# A minibinder against a Gloeocapsopsis DUF2283 protein

The target is a DUF2283 domain-containing protein from Gloeocapsopsis.

Target sequence: MKFTYDKATDDAYIKFSPKSVVDSIEIEEDIVFDLDENDEVIGVEILSLKNKTPEQLRNIYRYSEYPIKNEDIQELKDIFSCFIPCGV

Starting binder: LIADLIDALFDKKLGGKLTEMQDIKARRFVRKLVKGFLEGVREGKSEADGKRIAKQAIKDFVKEKMSNFSEDEQDDITSRMVDIFEIAVEVALQ

The predicted pose of the binder on its target:
């Protein structure tokens, strides 16, 4: 897994897999899922990361149409916990 | 697969020129344009019109998302992204 963060724009990208991105969907304003050939989520882009509410971040975990694998959810939570102060 | 080709072309033609976030956004944009172009061709739309529309869309994208570059650098990046798009759609139509 690779985490990319641009401080100048406050944009973040988390890639779970080295597979090629085949398609992308905007699940919510400022949140994009990148999908592989099997419609599995292999990347998540978050614009204005520091301005996201806990509810907006939870929508990433709860998006049922293209669910993120449980092991990837845990790593995503760990990143948010370390990068964004607890309670954000 | 075409997604792998697009990634390889970005690595070759734009490797090291963009920030990591600009690179992610640019690849996503070109993938969307290739997909949209191919869908249009399958529906019987003009290839020439589709390419003209995609080239303008790339120019607009670079102007909006890569404003940190000079106009000359933006034109160079646009030209490279257009080349990537054209190669990808040519391969996909074979």
């Amino acid at each position: 897994m690779k985490f990319t963060y641009d401080k100048a724009t406050d944009d973040a990208y988390i890639k779970f897999s080295p597979k090629s991105v085949v398609d992308s969907i905007e699940i919510e304003e400022d949140i994009v899922f990148d999908l592989d050939e099997n419609d599995e989520v292999i990347g998540v882009e978050i614009l204005s990361l520091k301005n996201k509410t806990p509810e907006q971040l939870r929508n990433i975990y709860r998006y049922s149409e293209y669910p993120i694998k449980n092991e990837d959810i845990q790593e995503l939570k760990d990143i948010f916990s370390c990068f964004i102060p607890c309670g954000v | 697969l075409i997604a792998d080709l697009i990634d390889a072309l970005f690595d070759k033609k734009l490797g090291g020129k963009l920030t990591e976030m600009q690179d992610i956004k640019a690849r996503r944009f070109v993938r969307k344009l290739v997909k949209g172009f191919l869908e249009g061709v399958r529906e019987g739309k003009s290839e020439a019109d589709g390419k003209r529309i995609a080239k303008q869309a790339i120019k607009d994208f670079v102007k909006e998302k890569m404003s940190n570059f000079s106009e000359d650098e933006q034109d160079d990046i646009t030209s490279r992204m257009v080349d990537i798009f054209e190669i990808a759609v040519e391969v996909a139509l074979q």

All structures and binding changes here are computed by a model that predicts and rates each interface; none is measured.

## Helix 1 and the middle of helix 2

The first candidate, L1F/A3G/D4E/R28E, is predicted to weaken binding greatly, and the model cannot place it reliably. In the starting binder, L1 grazes the target, A3 rests on target V22, and D4 hydrogen-bonds to target S20. Binder R28, on helix 2, touches target S24 and V32 and forms salt bridges with target D34 and E45. Reversing that charge is a likely cause, though four simultaneous edits leave the question open.

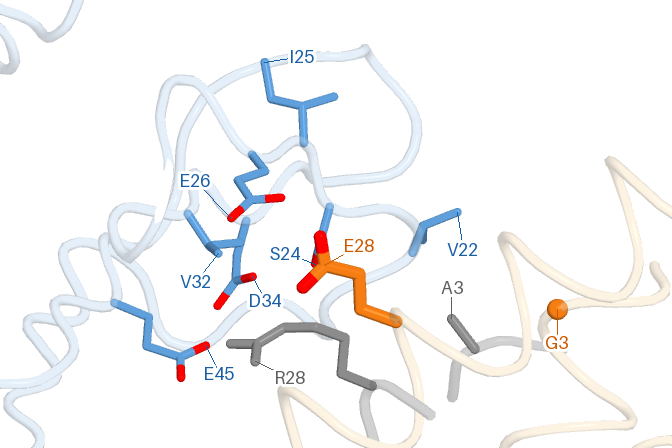
R28E and A3G near target V22, D34 and E45, with old side chains gray, new ones orange and target residues blue. Only one of the repeated predictions is pictured each time, with dashes for its possible hydrogen bonds; the text goes by what most predictions agree on, which may be fewer bonds.

L1S/F29V/I87E ranks better and becomes the working design. Binder position 1 gives up its faint touch on target V22 and E37, while positions 29 and 87 have no steady target contact before or after. Binder M21 also loses contact with target D6. These changes do not explain the gain.

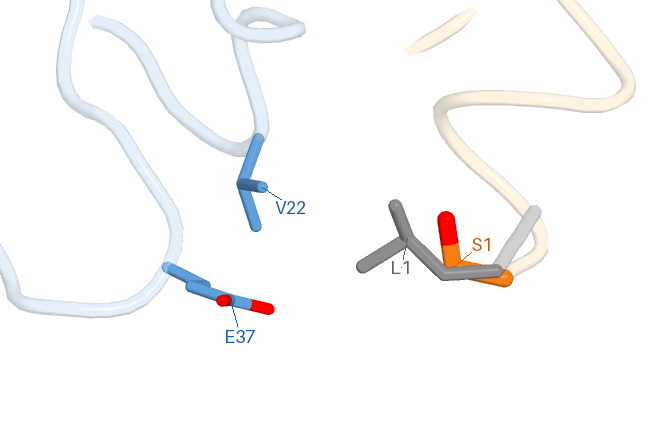
L1S with target V22 and E37.

With R28E alone, predicted affinity falls sharply and no dependable pose remains. Glutamate replaces a cation that pairs with target D34 and E45, so it probably meets repulsion where arginine found attraction. This edit could by itself account for the first candidate's result.

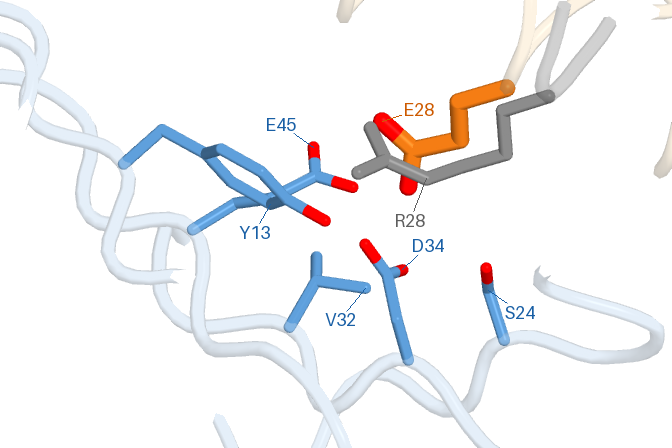
R28E with target S24, V32, D34 and E45.

## The face of helix 2

D7P/E20V/M21E/R31Y is strongly disfavored by the calculation, and its position on the target is uncertain. In the working design, binder D7 hydrogen-bonds to target S20, binder E20 pairs with target K2, and binder R31 lies against target V21. Binder M21 nestles among target T4, D11, A12, Y13 and E45. Glutamate there would bring a negative charge near two carboxylates, and proline could distort helix 1, but neither effect is isolated.

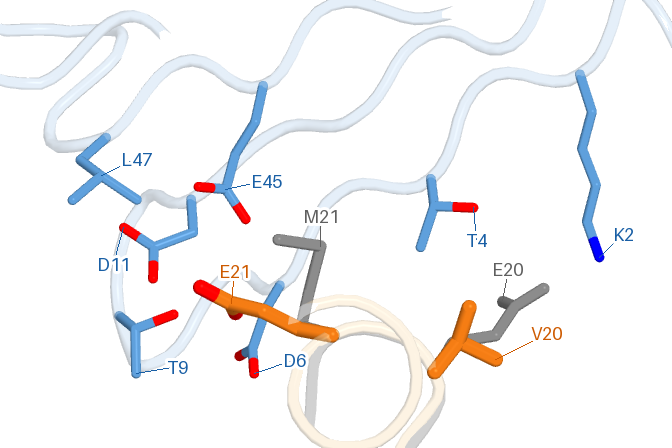
M21E and E20V, laid onto the earlier pose, near target K2, T4, D11 and E45.

D7E/E20K/I24L/R28M is also a far poorer predicted binder, with no trustworthy pose. Methionine cannot make the salt bridges of binder R28, and lysine at binder position 20 would face the like charge of target K2. Either could outweigh the two conservative edits.

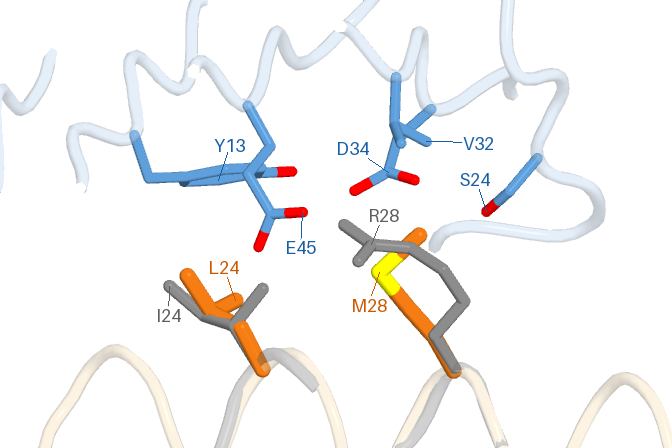
R28M and I24L, laid onto the earlier pose, near target Y13, D34 and E45.

The single edit I24S ranks far worse, leaving the model unsure how the proteins meet. Binder I24 packs against the aromatic side chain of target Y13. Serine is small and polar, so the loss suggests that this spot needs nonpolar bulk.

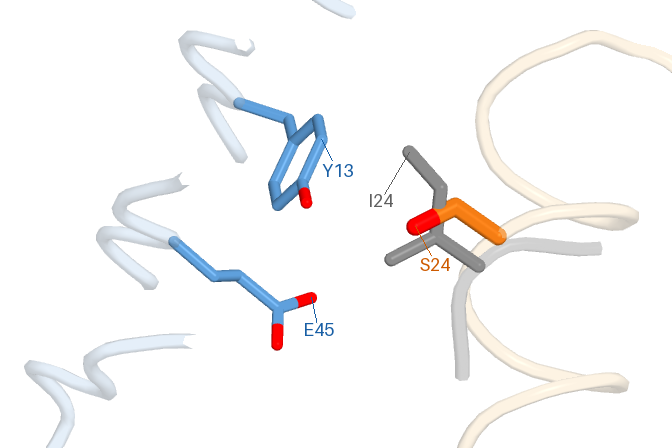
I24S with target Y13 and E45.

## Binder positions 25 and 31 and their surroundings

K25L is predicted to strengthen binding and joins the working design. On helix 2, lysine formed salt bridges with target D11 and E45; leucine instead packs against target L47. Binder M21 regains target D6 but leaves target E45, which binder R28 now packs against. Binder R31 gains a hydrogen bond to target S24, while binder D4 and D7 lose theirs to target S20. Exposed salt bridges compete with water, so burying nonpolar surface may be worth more here.

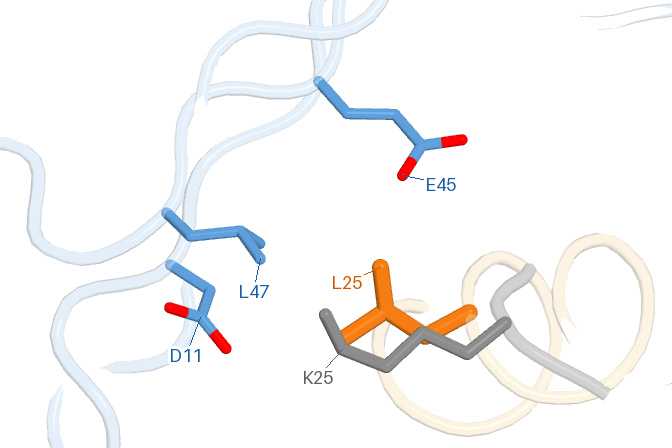
K25L with target D11, E45 and L47.

For E20D/M21N/L25I/K65I, predicted affinity drops steeply and the pose becomes unreliable. Aspartate shortens the binder's reach toward target K2, and asparagine replaces methionine's broad packing surface with a short polar group. Isoleucine changes the shape facing target L47 and, at position 65 on binder helix 3, removes a salt bridge to target D11. The individual costs cannot be separated.

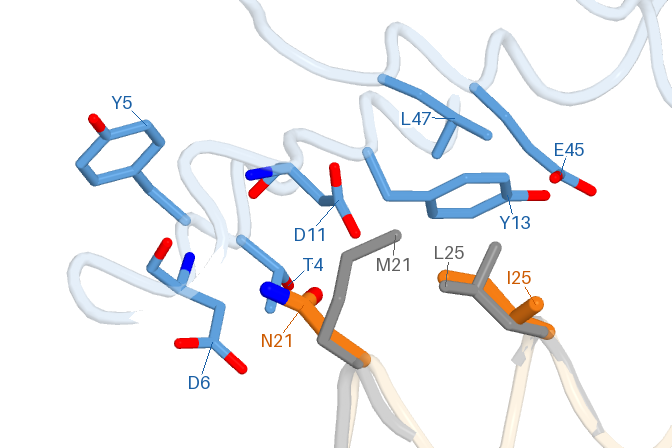
M21N and L25I, laid onto the earlier pose, near target T4, D11, Y13 and L47.

The calculation strongly disfavors R31H and finds no convincing arrangement for it. Binder R31 lies along target V21 while hydrogen-bonding to target S24. Histidine, shorter and usually neutral, probably cannot do both jobs.

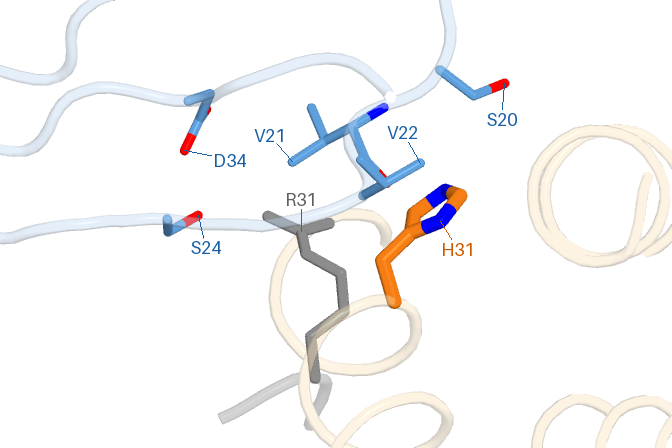
R31H with target V21 and S24.

D4S/K17I/G36D/K45E is a better predicted binder and becomes the working design. Binder D4 only brushed target S20, and none of the four new residues holds a steady target contact. An effect on the binder's own fold or charge is possible, but the contacts offer no explanation.

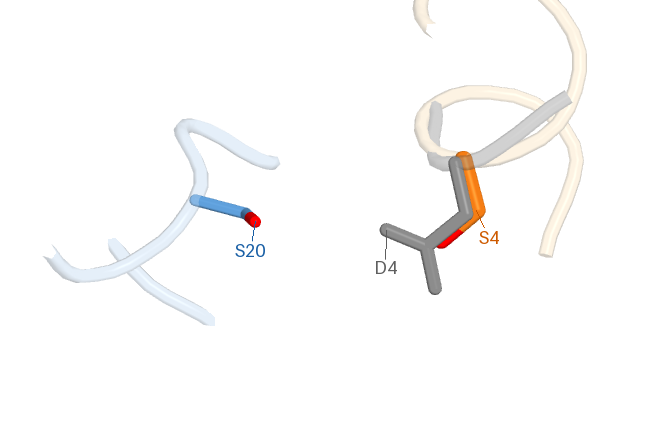
D4S with target S20.

L25R ranks far worse. Arginine restores salt bridges to target D11 and E45 but gives up the packing on target L47. Binder K65 loses its bridge to target D11 and binder M21 leaves target D6, although binder R28 gains a bridge to target D34. As with the original lysine, pairing with these acids appears to be worth less than leucine's nonpolar fit.

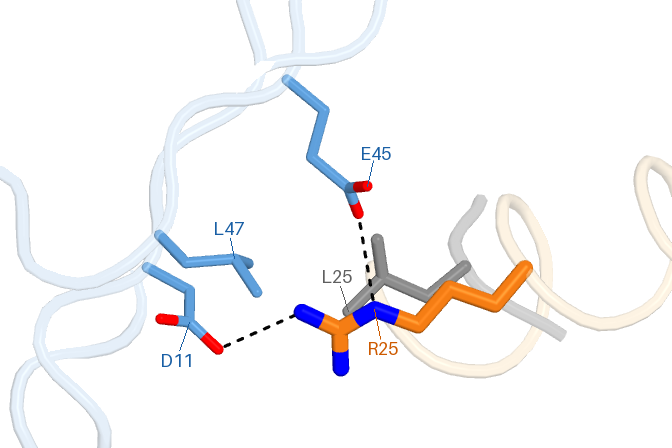
L25R with target D11, E45 and L47.

## The region around target Y13 and E45

A3S/I24R/L25K/N68E is predicted to weaken binding substantially. On the binder, S3 adds a hydrogen bond to the backbone of target V22, R24 pairs with target E45, K25 pairs with target D11, and E68 makes no steady contact. However, packing on target L47 disappears, and binder E20 and M21 stop packing on target T4 and Y13, respectively. The added polar contacts seem not to repay those losses.

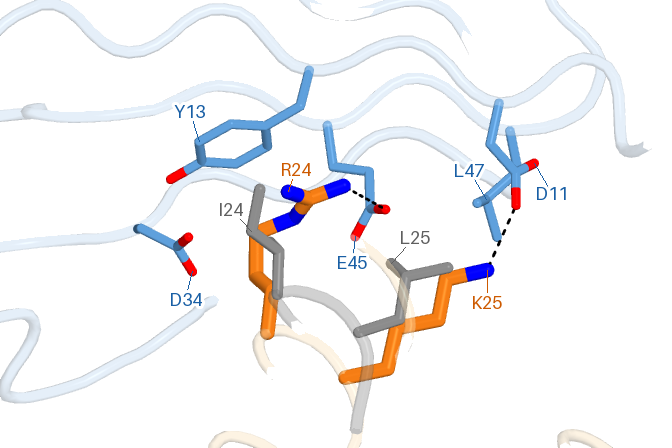
I24R and L25K with target D11, Y13, E45 and L47.

M21L/I24V/R31V/K35G is heavily disfavored and yields no credible pose. The binder's positions 21 and 24 stay nonpolar but change shape beside target Y13. Valine cannot make binder R31's hydrogen bond, and glycine removes binder K35's salt bridge to target D23 while possibly loosening the helix. Any of these may contribute.

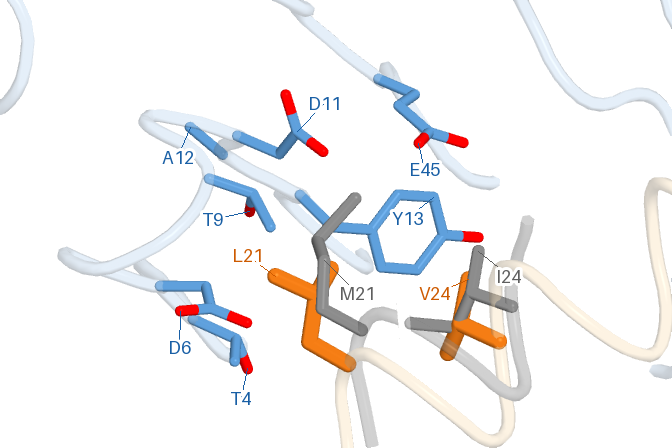
M21L and I24V with target D6, D11, A12 and Y13.

Predicted affinity falls a long way with D7F/M21K/L25K, which the model cannot settle on the target. Binder D7 has no steady contact to lose by this stage. The two lysines are likelier causes, since they replace side chains that pack on target A12, Y13 and L47 with charges that are costly to bury.

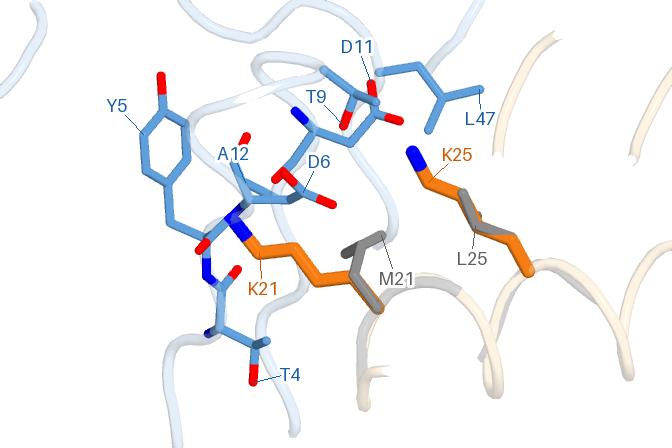
M21K and L25K, laid onto the earlier pose, near target D11, A12 and L47.

D7S/E20K/R28Q ranks far below the working design, again without a secure pose. Binder E20 had paired with target K2 and hydrogen-bonded to target T4, while binder R28 had paired with target E45. Charge reversal at one and neutral glutamine at the other rule out both salt bridges, plausibly explaining the loss.

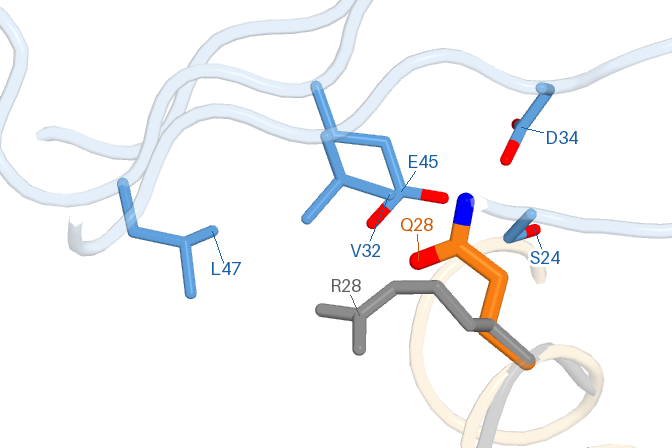
R28Q, laid onto the earlier pose, near target S24, V32, D34 and E45.

I24R/R31K/K35A makes a much poorer predicted binder. Binder R24 pairs with target E45, and binder K31 hydrogen-bonds to the backbone of target V21 in place of arginine's contacts. Alanine drops the salt bridge to target D23. Binder M21 also loses target D6 and Y13, so the damage may extend beyond the edited sites.

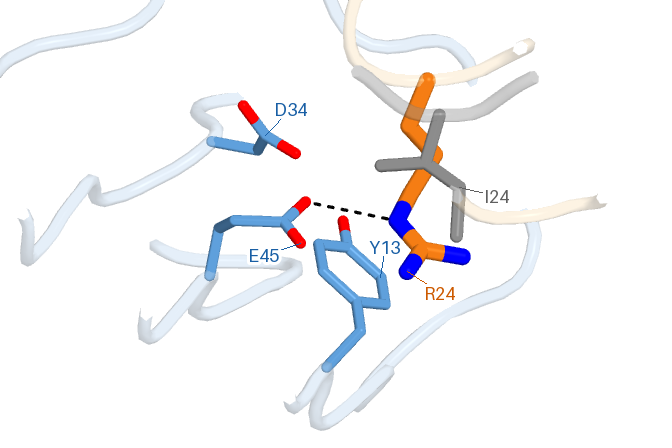
I24R with target Y13, D34 and E45.

With I24T/R28Q/R31Q, the ranking is far worse and the binding arrangement is unresolved. Threonine offers target Y13 less nonpolar surface, while the glutamines shorten and neutralize two contacting binder arginines. This agrees with the single edits at all three positions, without showing which matters most.

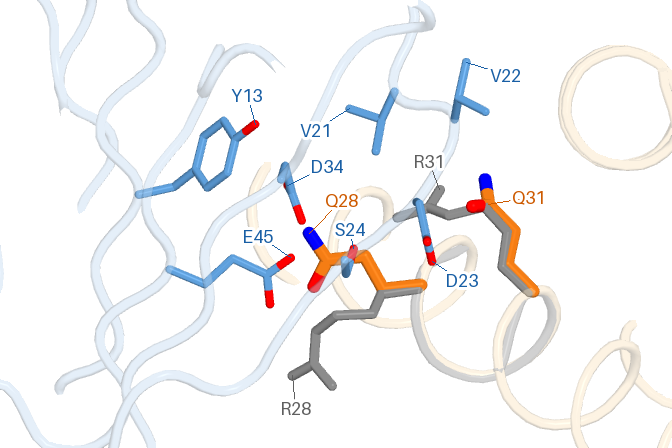
R28Q and R31Q, laid onto the earlier pose, near target V21, S24, D34 and E45.

I24R on its own is predicted to weaken binding markedly. Arginine still touches target Y13 and adds a salt bridge to target E45, and binder R28 gains one to target D34. Yet binder M21 loses target A12 and Y13 while picking up target T9, and binder E20 stops packing on target T4. The long, charged side chain apparently disturbs its neighbors' fit, which may also help explain both earlier candidates containing it.

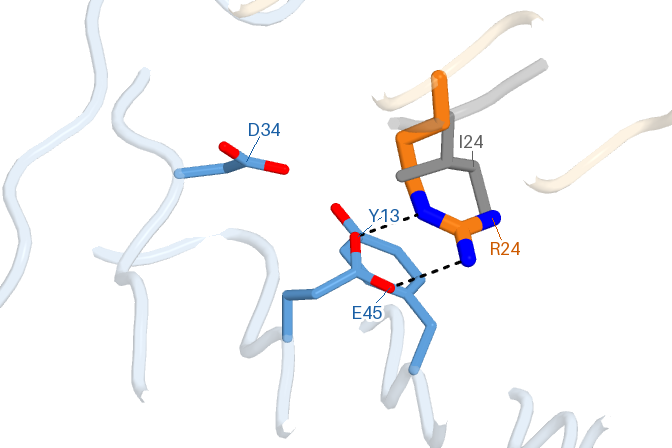
I24R with target Y13, D34 and E45.

## The complete interface

The best design carries L1S/F29V/I87E, K25L and D4S/K17I/G36D/K45E. It ranks far better than the start, and its interface is predicted with confidence.

Final binder: SIASLIDALFDKKLGGILTEMQDILARRVVRKLVKDFLEGVREGESEADGKRIAKQAIKDFVKEKMSNFSEDEQDDITSRMVDIFEEAVEVALQ

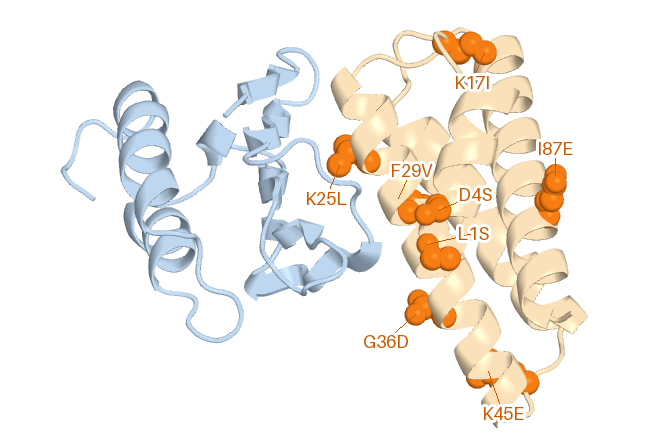
The final complex, with the target pale blue, the binder pale orange and side chains that differ from the start as orange spheres.

The predictions favor a binder that lays helix 2 across the target's strands with a well-fitted nonpolar center: isoleucine at binder position 24 against target Y13, and leucine at 25 against target L47. Beside them, the calculation prefers long, positive arginines at binder position 28, reaching target E45, and at 31, reaching target V21 and S24. Single edits support each of these four choices.

Binder M21 packs on target D6, D11, A12 and Y13, and binder A3 on target V22. Binder E20, K35 and K65 pair with target K2, D23 and D11, respectively. These are sensible to keep, though each was edited only in combination.

The predictions argue against a negative charge at binder position 28, histidine at 31, and a small polar residue at 24. They also disfavor placing cations at 24 or 25 to reach the target's acids: the salt bridges form in the models, but predicted binding is stronger with nonpolar packing.